# Fitting a minibinder to the loops of a DUF2141 domain-containing protein

How does a small helical protein grip a surface made mostly of loops? On this DUF2141 domain-containing protein, the loops display aromatic and aliphatic side chains alongside charged residues and open backbone groups. A binder must cover the oily parts while finding partners for any polar groups it shields from water.

Target sequence: MTSSIVNAHDINGNLTVIANGFKTDTGHAIARLYIPGSQVTRKGQLEISALIKNGQSSFLFPALPAGDYAVVVFHDANDNGTVDHNFWGFPAEALGFSNGFKVSLFSGMPDFEKLRFTHANSAQTIQLTVE

Starting sequence of the 89-residue minibinder: SELEKQLRYILNGGENDPKVLLKFFKKLFKYFLKHPPNNWDFESEEEPEAAKQKRIKDFKKFLKELKKMSPEEQVKAIKKKLGALAPFL

Folding the sequences together gives this model.
């Protein structure tokens, strides 16, 4: 507790996202943050780009209000800012998801509820693996 | 599903007959043409027609290239294409 004359204030807690498992450090990692009702397969307006070092990247979402969120991280190896598609129409780039979610070929595409986690009014760190 | 079981079998080295692999490959492509993945980073809720036509064009191009290959080369090429799906199993 500081002993200054300053008024008490409400502070939203920072959210730190640590992404592991990048196969190379080339290009950038991009984290997208989503709120309830969002389509988590769309390019969102809230994106953070970060460098990859030793297969790891870190993202800070400062002063995030308490609530439910979802995070998608992808390896933008060619720096085009988008998730590329392969021959089959599936994502070609490595992806990581909050809440331990993994894409499944026949039954498991992401949506907000599958990725959902709760952020309280305090600092939080989540970890995910890009695959 | 039967498609998923067969794909797992193939990727674990179970099938090496190029005719059987090609038949499965075509069946799987037709399946994902009818049941496309989520539209990642597209502007619309549905896969754009241009993107669908590009997948069809790439499929036809690959089939044309397979005709130029030996049976052993065909097996390797088909398994390589199927291998791109392994992360999603």
């Amino acid at each position: 507790m500081t002993s200054s004359i300053v008024n008490a204030h409400d502070i939203n807690g920072n959210l730190t996202v640590i992404a592991n498992g990048f196969k190379t450090d080339t290009g950038h990692a991009i984290a997208r943050l989503y709120i309830p009702g969002s389509q988590v397969t769309r390019k969102g307006q809230l994106e953070i780009s970060a460098l990859i070092k030793n297969g790891q990247s870190s993202f800070l979402f400062p002063a995030l209000p308490a609530g439910d969120y979802a995070v998608v991280v992808f390896h933008d190896a060619n720096d085009n800012g988008t998730v590329d598609h392969n021959f089959w129409g599936f994502p070609a780039e490595a992806l990581g998801f909050s809440n331990g979610f993994k894409v499944s070929l026949f039954s498991g595409m992401p949506d907000f509820e599958k990725l959902r986690f709760t952020h309280a009014n305090s600092a939080q760190t989540i970890q995910l693996t890009v695959e | 599903s039967e498609l998923e079981k067969q794909l797992r079998y193939i990727l674990n080295g179970g099938e090496n007959d190029p005719k059987v692999l090609l038949k499965f490959f075509k069946k799987l492509f037709k399946y994902f043409l009818k049941h496309p993945p989520n539209n990642w980073d597209f502007e619309s809720e549905e896969e754009p027609e241009a993107a669908k036509q590009k997948r069809i064009k790439d499929f036809k191009k690959f089939l044309k290239e397979l005709k130029k290959m030996s049976p052993e080369e065909q097996v390797k090429a088909i398994k390589k294409k199927l291998g791109a799906l392994a992360p999603f199993l």

Every structure and every effect on binding described here is a computational prediction, not a measurement.

In the starting design, the binder's four helices gather around target Phe87, Trp88, Phe90, Leu105 and Phe106. A central loop between the second and third helices places binder Trp40 among target Val83, Pro91, Leu95 and Phe97, and binder Asp41 beside target Arg32. Each new design is made from the best design so far and compared with it.

## The central loop

The first design changes binder Asn38 to Pro and Phe42 to Gly, and predicted affinity increases. Proline lies against target Thr41 and Met109, as asparagine does. Binder Phe42 only grazes target Arg42 and His85, and glycine keeps a glancing contact with the arginine.

These contacts do little to explain the gain. Proline restricts the backbone and glycine allows unusual turns, so the loop may adopt its bound shape more easily, but neither can be credited alone. Both are carried forward in the new best design so far.

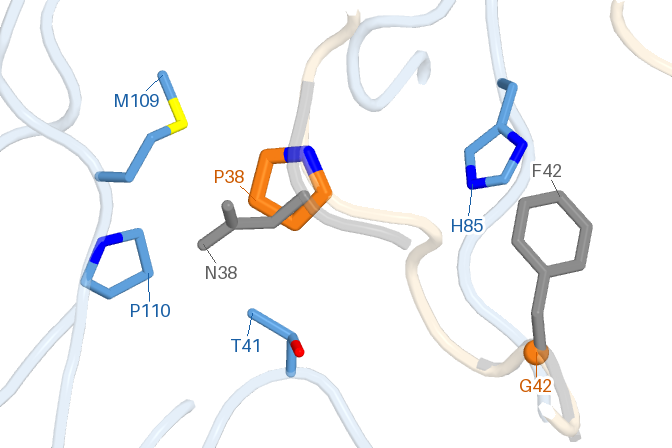
Binder Asn38 to Pro and Phe42 to Gly near target Thr41, His85, Met109 and Pro110, with old side chains gray, new ones orange and target residues blue. Here and below, any dashes link polar atoms that lie close in one sampled model; only those that persist from model to model count as bonds in the text.

Changing binder Asp41 to Thr decreases predicted affinity. Aspartate forms a salt bridge with target Arg32 and a backbone hydrogen bond with target Thr41. Threonine loses both, although it makes a backbone hydrogen bond to target Arg32, meets Phe74 and keeps the bond to Val83. A neutral side chain probably cannot make up for the missing charge pair, and the aspartate stays.

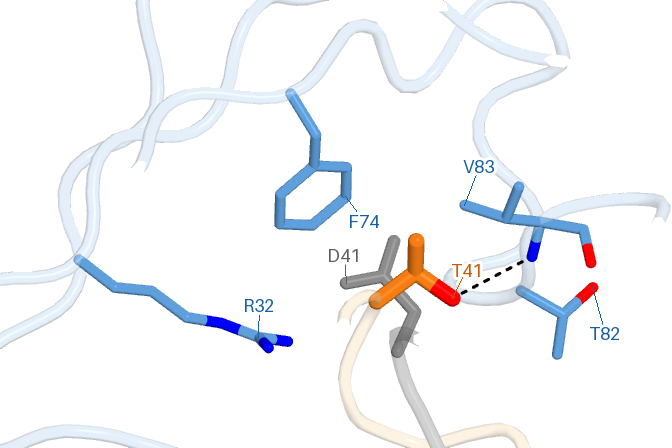
Binder Asp41 to Thr beside target Arg32, Phe74, Thr82 and Val83, with the old binder overlaid on the new pose.

With binder Trp40 to Phe, predicted affinity is about the same. The smaller ring still meets target Thr41, Val83, Pro91, Leu95 and Phe97. It no longer rests against target His85 or Pro110, though the backbone hydrogen bond to His85 survives. Phenylalanine seems to cover enough of this hydrophobic pocket, but it brings no gain and tryptophan is kept.

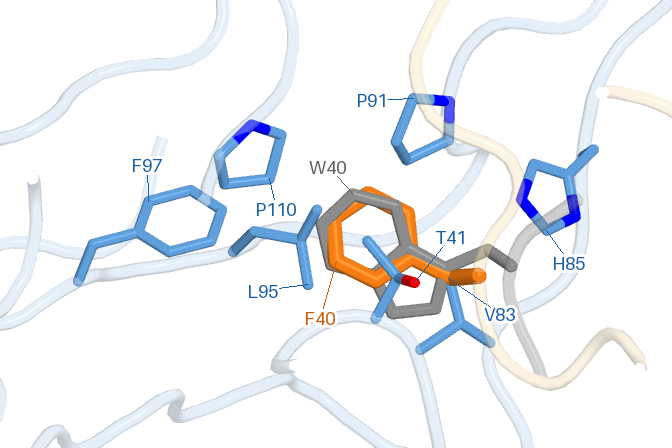
Binder Trp40 to Phe among target Thr41, Val83, His85, Pro91, Leu95, Phe97 and Pro110.

Pairing binder Trp40 to Phe with Pro48 to Val leaves predicted affinity essentially unchanged. Neither residue at binder position 48 makes lasting contact with the target. Position 40 loses target His85, Pro91 and Pro110, and binder Asp41 loses its salt bridge. New contacts may compensate, as binder Pro38 reaches target Val103 and Pro110 and binder Glu43 meets target Lys43. The pair is not adopted.

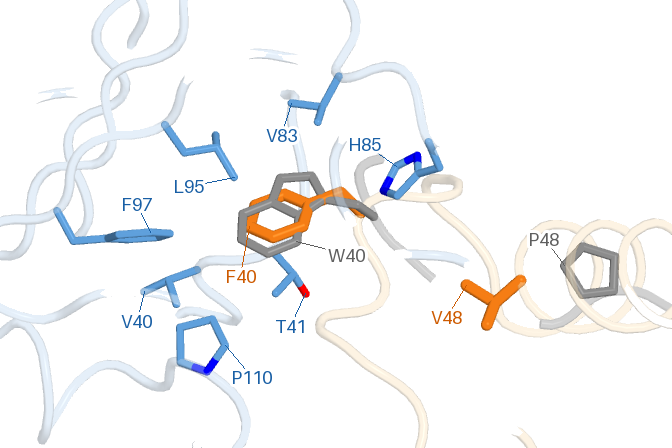
Binder Trp40 to Phe and Pro48 to Val, with target Val40, Thr41, Val83, His85, Leu95 and Phe97.

A design combining binder Trp40 to Phe and Gly83 to Lys shows no real change in predicted affinity. The phenyl ring occupies the same pocket, giving up side-chain contact with target His85 and Pro110 and adding Val103. Binder position 83, in the fourth helix, has no steady partner on the target before or after. The best design so far stands.

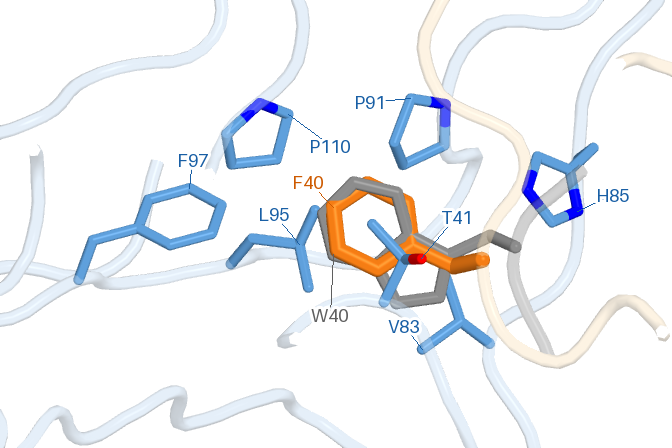
Binder Trp40 to Phe beside target Val83, His85, Pro91, Leu95 and Phe97.

Predicted affinity decreases when the substitution is binder Trp40 to Pro. Of the pocket residues, proline retains only target Val83. It gains a backbone hydrogen bond with target Lys43 but loses the one to His85, and binder Asp41 and Arg55 each lose a hydrogen bond too. Proline is probably too short to fill the pocket as the aromatic rings do, and it may also distort the loop. It is discarded.

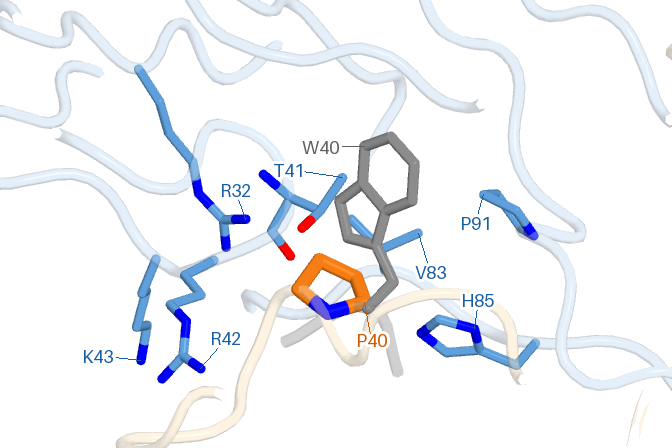
Binder Trp40 to Pro with target Arg32, Thr41, Lys43, Val83, His85 and Pro91.

## The helical face and the tail

Changing binder Leu85 to Asp and Phe88 to Ser decreases predicted affinity sharply. The leucine covers target Trp88, Phe90 and Leu105, while the phenylalanine covers Phe90, Pro91, Val103 and Leu105 and shares a backbone hydrogen bond with Leu105. In their place, aspartate offers a backbone hydrogen bond to target Asn86, and serine merely brushes the surface. Putting small polar groups against an oily patch is the likely cost, though the share of each is unknown. Neither is kept.

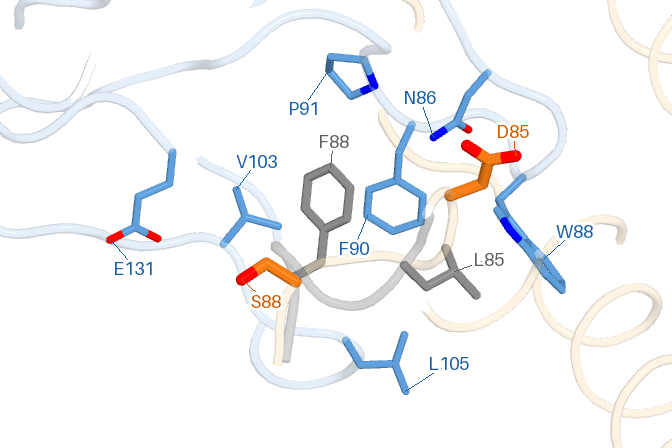
Binder Leu85 to Asp and Phe88 to Ser facing target Asn86, Trp88, Phe90, Pro91, Val103 and Leu105.

Binder Glu4 to Lys together with Leu85 to Phe gives a decrease in predicted affinity. Position 4 still touches target Phe106, and position 85 still touches target Trp88, Phe90 and Leu105. Nearby, however, binder Phe88 loses target Phe90 and Pro91. The new ring may crowd its neighbour, although the charge reversal could also contribute. Both substitutions are dropped.

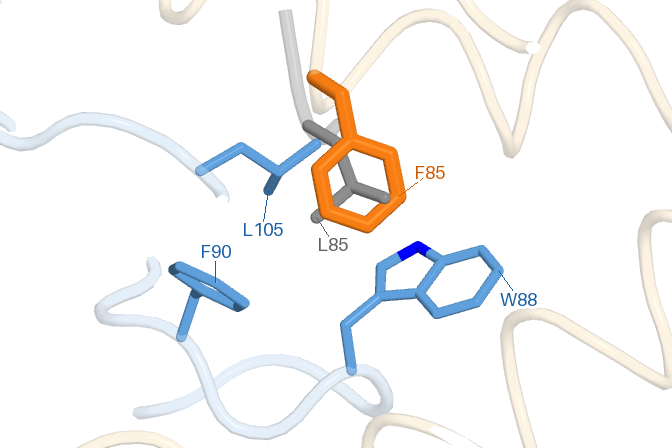
Binder Leu85 to Phe against target Trp88, Phe90 and Leu105.

At the binder's C terminus, Leu89 to Met leaves predicted affinity about level. Both hydrophobic side chains lie against target Leu105. A backbone hydrogen bond to target Lys102 disappears, while binder Glu45 gains a hydrogen bond to target Gln39. The tail appears to tolerate this exchange, and leucine remains.

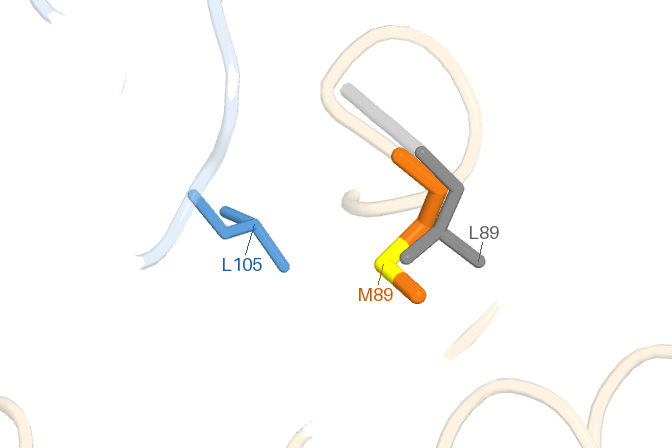
Binder Leu89 to Met next to target Leu105.

## The loop around target His85 and Arg42

Changing binder Asn39 to Tyr produces a large increase in predicted affinity. Asparagine only skims target Thr41 and His85, whereas tyrosine settles against His85, plausibly because a broad, flat ring suits the histidine's own ring.

The surrounding contacts shift as well. Binder Trp40 trades its side-chain contact with target His85 for Val72, and binder Glu45 now touches and hydrogen-bonds to target Thr41, which binder Pro38 leaves. The gain belongs to this single substitution, though part of it may act through those neighbours. This becomes the best design so far, carrying Pro38, Tyr39 and Gly42.

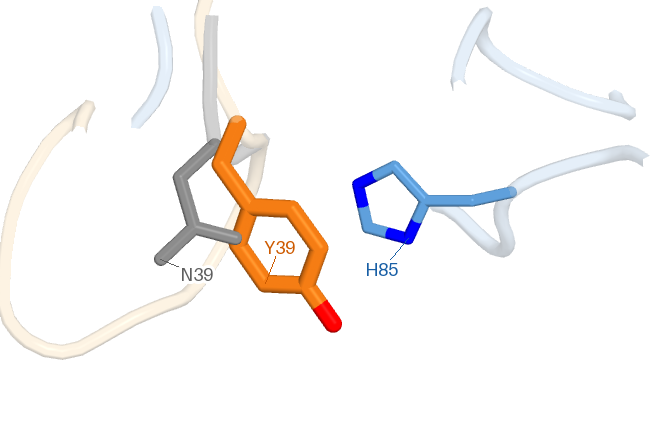
Binder Asn39 to Tyr beside target His85.

With binder Asp41 to Leu and Leu89 to Ile, predicted affinity decreases steeply. Isoleucine preserves the tail's contact with target Leu105. Leucine at position 41 touches target Arg32, Thr41, Phe74 and Val83, but forfeits the salt bridge to Arg32 and the hydrogen bond to the Val83 backbone. Given the threonine result, these polar losses are the likelier cause: touching more residues need not compensate for leaving a charge unpaired. The design is set aside.

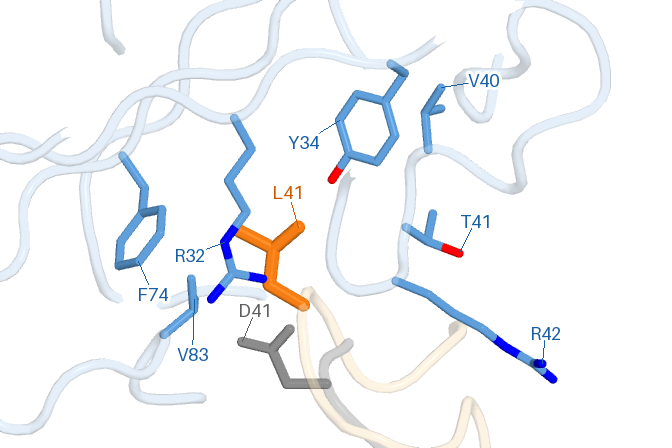
Binder Asp41 to Leu among target Arg32, Tyr34, Thr41, Phe74 and Val83.

Predicted affinity decreases for binder Gly42 to Asp combined with Glu43 to Asp. Position 42 still only grazes target Arg42, and position 43 keeps its backbone hydrogen bond to that arginine, so the added charge finds no salt bridge. Further along, binder Glu45 loses its hold on target Thr41. A change in loop shape from either substitution could be responsible, and neither is retained.

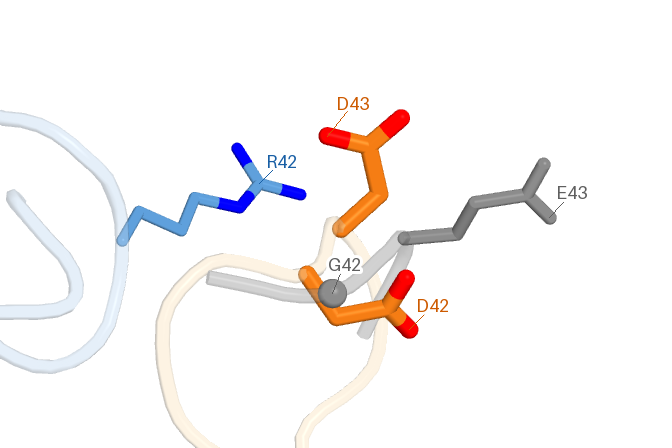
Binder Gly42 to Asp and Glu43 to Asp near target Arg42.

The next design changes binder Tyr31 to Lys and Tyr39 to Ala, and predicted affinity decreases greatly. Lysine still reaches target Phe106, but alanine makes only fleeting contact with target His85. Binder Glu45 also loses target Thr41, and binder Arg55 loses target Phe87. Removing the ring at position 39 probably undoes its earlier benefit, though a cost at position 31 cannot be excluded. Both tyrosines stay.

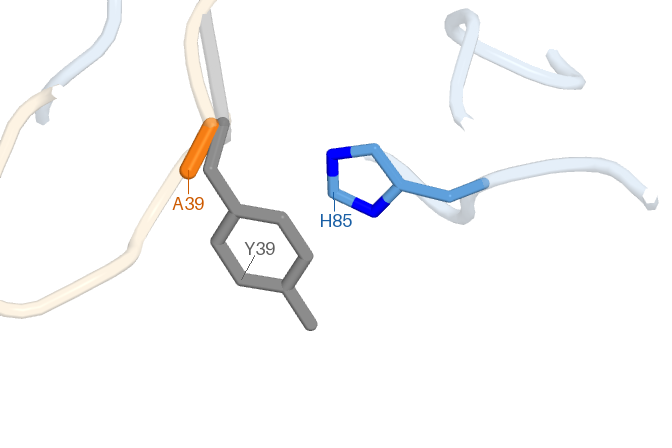
Binder Tyr39 to Ala beside target His85.

## The pocket and the neighbouring hydrophobic loops

Combining binder Trp40 to Phe with Lys60 to Glu decreases predicted affinity. The smaller ring loses target Val72 and Pro110, and the hydrogen bond from binder Glu45 to target Thr41 disappears. Position 60 has no lasting target contact in either form. Since phenylalanine is tolerated in the earlier designs, either tryptophan matters more alongside Tyr39 or the charge reversal may act indirectly. This design cannot separate the two, and it is not kept.

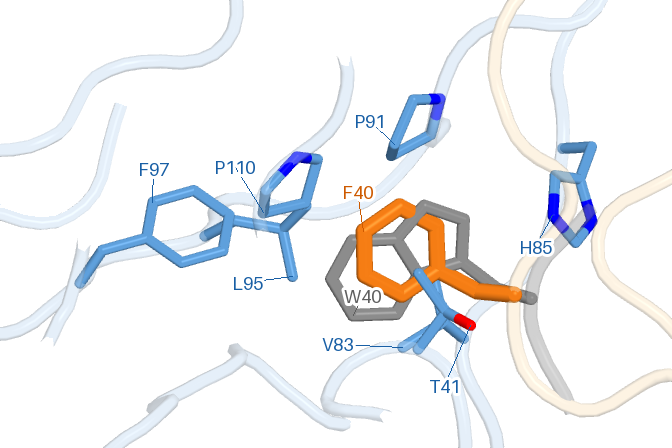
Binder Trp40 to Phe with target Thr41, Val83, Pro91, Leu95, Phe97 and Pro110.

Binder Leu85 to Met makes little difference to predicted affinity. Methionine covers target Trp88, Phe90 and Leu105 just as leucine does. A flexible hydrophobic chain of similar size appears to serve equally well here, and the best design so far keeps its leucine.

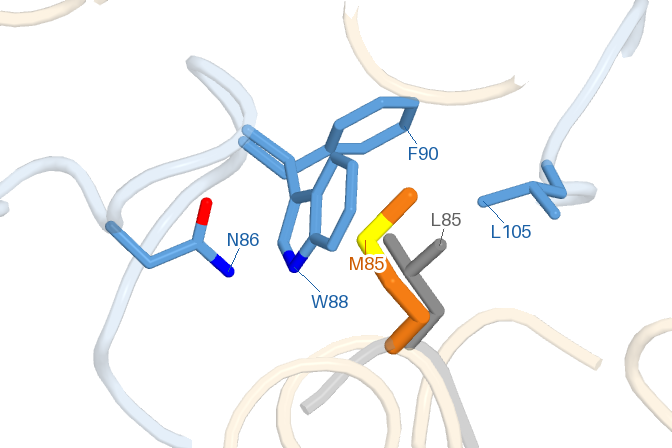
Binder Leu85 to Met among target Asn86, Trp88, Phe90 and Leu105.

When binder Pro37 to Gln accompanies Tyr39 to Trp, predicted affinity decreases. Glutamine keeps target Phe90 but exchanges Gly89 for Met109. Tryptophan still lies against target His85, while binder Glu45 sits less closely against target Thr41. The loop may miss proline's rigidity, or the larger ring may fit less well. Neither substitution is carried forward.

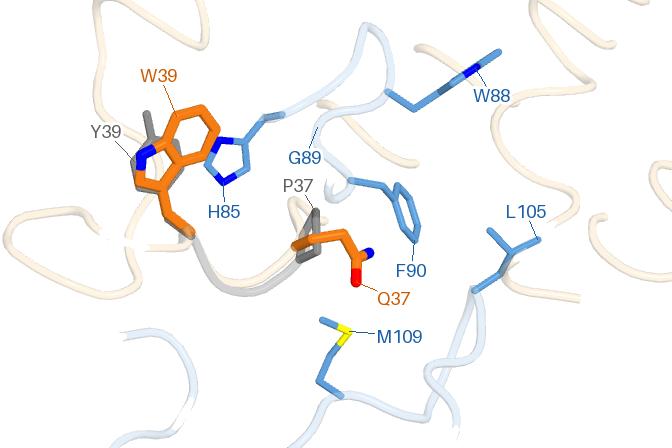
Binder Pro37 to Gln and Tyr39 to Trp near target His85, Gly89, Phe90 and Met109.

A large decrease in predicted affinity follows from binder Tyr39 to Asp with Trp40 to Phe. Aspartate hardly engages target His85, and phenylalanine loses target Val72 and Pro110. As in the design with alanine at position 39, binder Glu45 parts from target Thr41 and binder Arg55 from target Phe87. That resemblance points to the missing tyrosine ring, although position 40 may add to the loss. The pair is rejected.

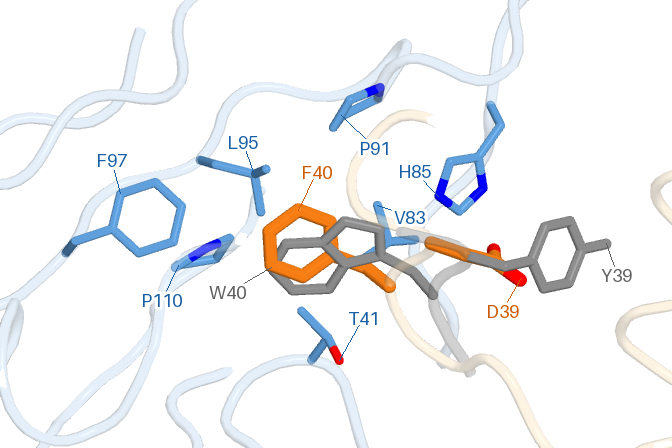
Binder Tyr39 to Asp and Trp40 to Phe with target Thr41, Val83, His85, Pro91, Phe97 and Pro110.

In the binder's second helix, Phe25 to His and Leu28 to Gln together decrease predicted affinity. Histidine still meets target Phe87 and Trp88, while glutamine keeps Trp88 but loses Phe106. Binder Leu3 and Glu4 also lose target Phe106, and binder Phe29 loses target Trp88. The more polar pair seems to loosen this face beyond the substituted positions, and the original residues stay.

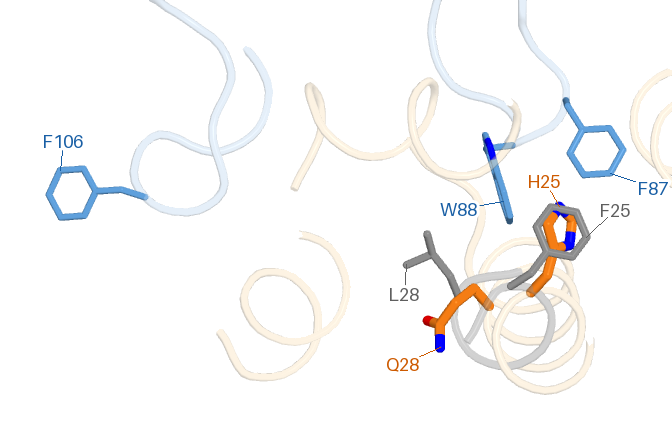
Binder Phe25 to His and Leu28 to Gln facing target Phe87, Trp88 and Phe106.

## The whole interface

The best design overall carries binder Asn38 to Pro, Asn39 to Tyr and Phe42 to Gly, and its predicted affinity is far higher than that of the starting design.

Final sequence: SELEKQLRYILNGGENDPKVLLKFFKKLFKYFLKHPPPYWDGESEEEPEAAKQKRIKDFKKFLKELKKMSPEEQVKAIKKKLGALAPFL

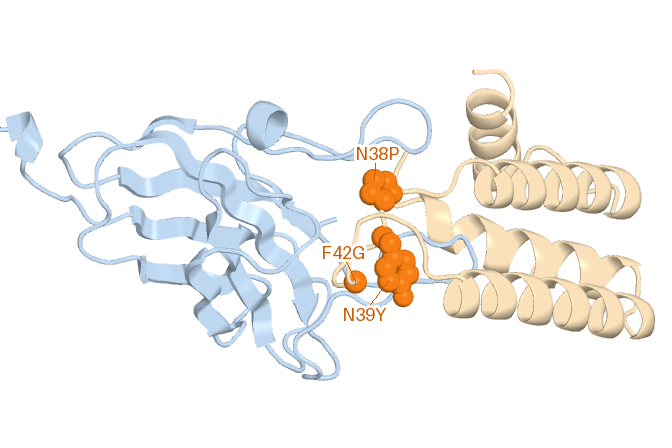
The final complex, with the target pale blue, the binder pale orange and the side chains that differ from the start as orange spheres.

In the binder's central loop, the predictions favor three adjacent side chains with different jobs. Tyr39 rests against target His85, an aromatic ring at position 40 fills the pocket lined by target Val83, Pro91, Leu95 and Phe97, and Asp41 pairs with target Arg32. Tryptophan is the safer choice at position 40, since phenylalanine matches it only in the designs without Tyr39. Binder Pro38 and Gly42 are favored as a pair, possibly for the shape they give the loop.

On the helices and tail, the predictions favor hydrophobic cover for target Phe87, Trp88, Phe90, Leu105 and Phe106, supplied largely by binder Phe25, Leu28, Phe29, Phe32, Leu85 and Phe88. Leucine and methionine serve about equally at binder positions 85 and 89.

The clearest things to avoid in the binder are proline at position 40 and threonine in place of Asp41. Paired substitutions also argue against leucine at 41, small or acidic residues at 39, extra bulk at 85, and polar replacements on the hydrophobic face. Overall, the predictions favor a binder that keeps the target's oily loops covered, brings aromatic rings to its histidine and pocket, and offers its Arg32 a carboxylate.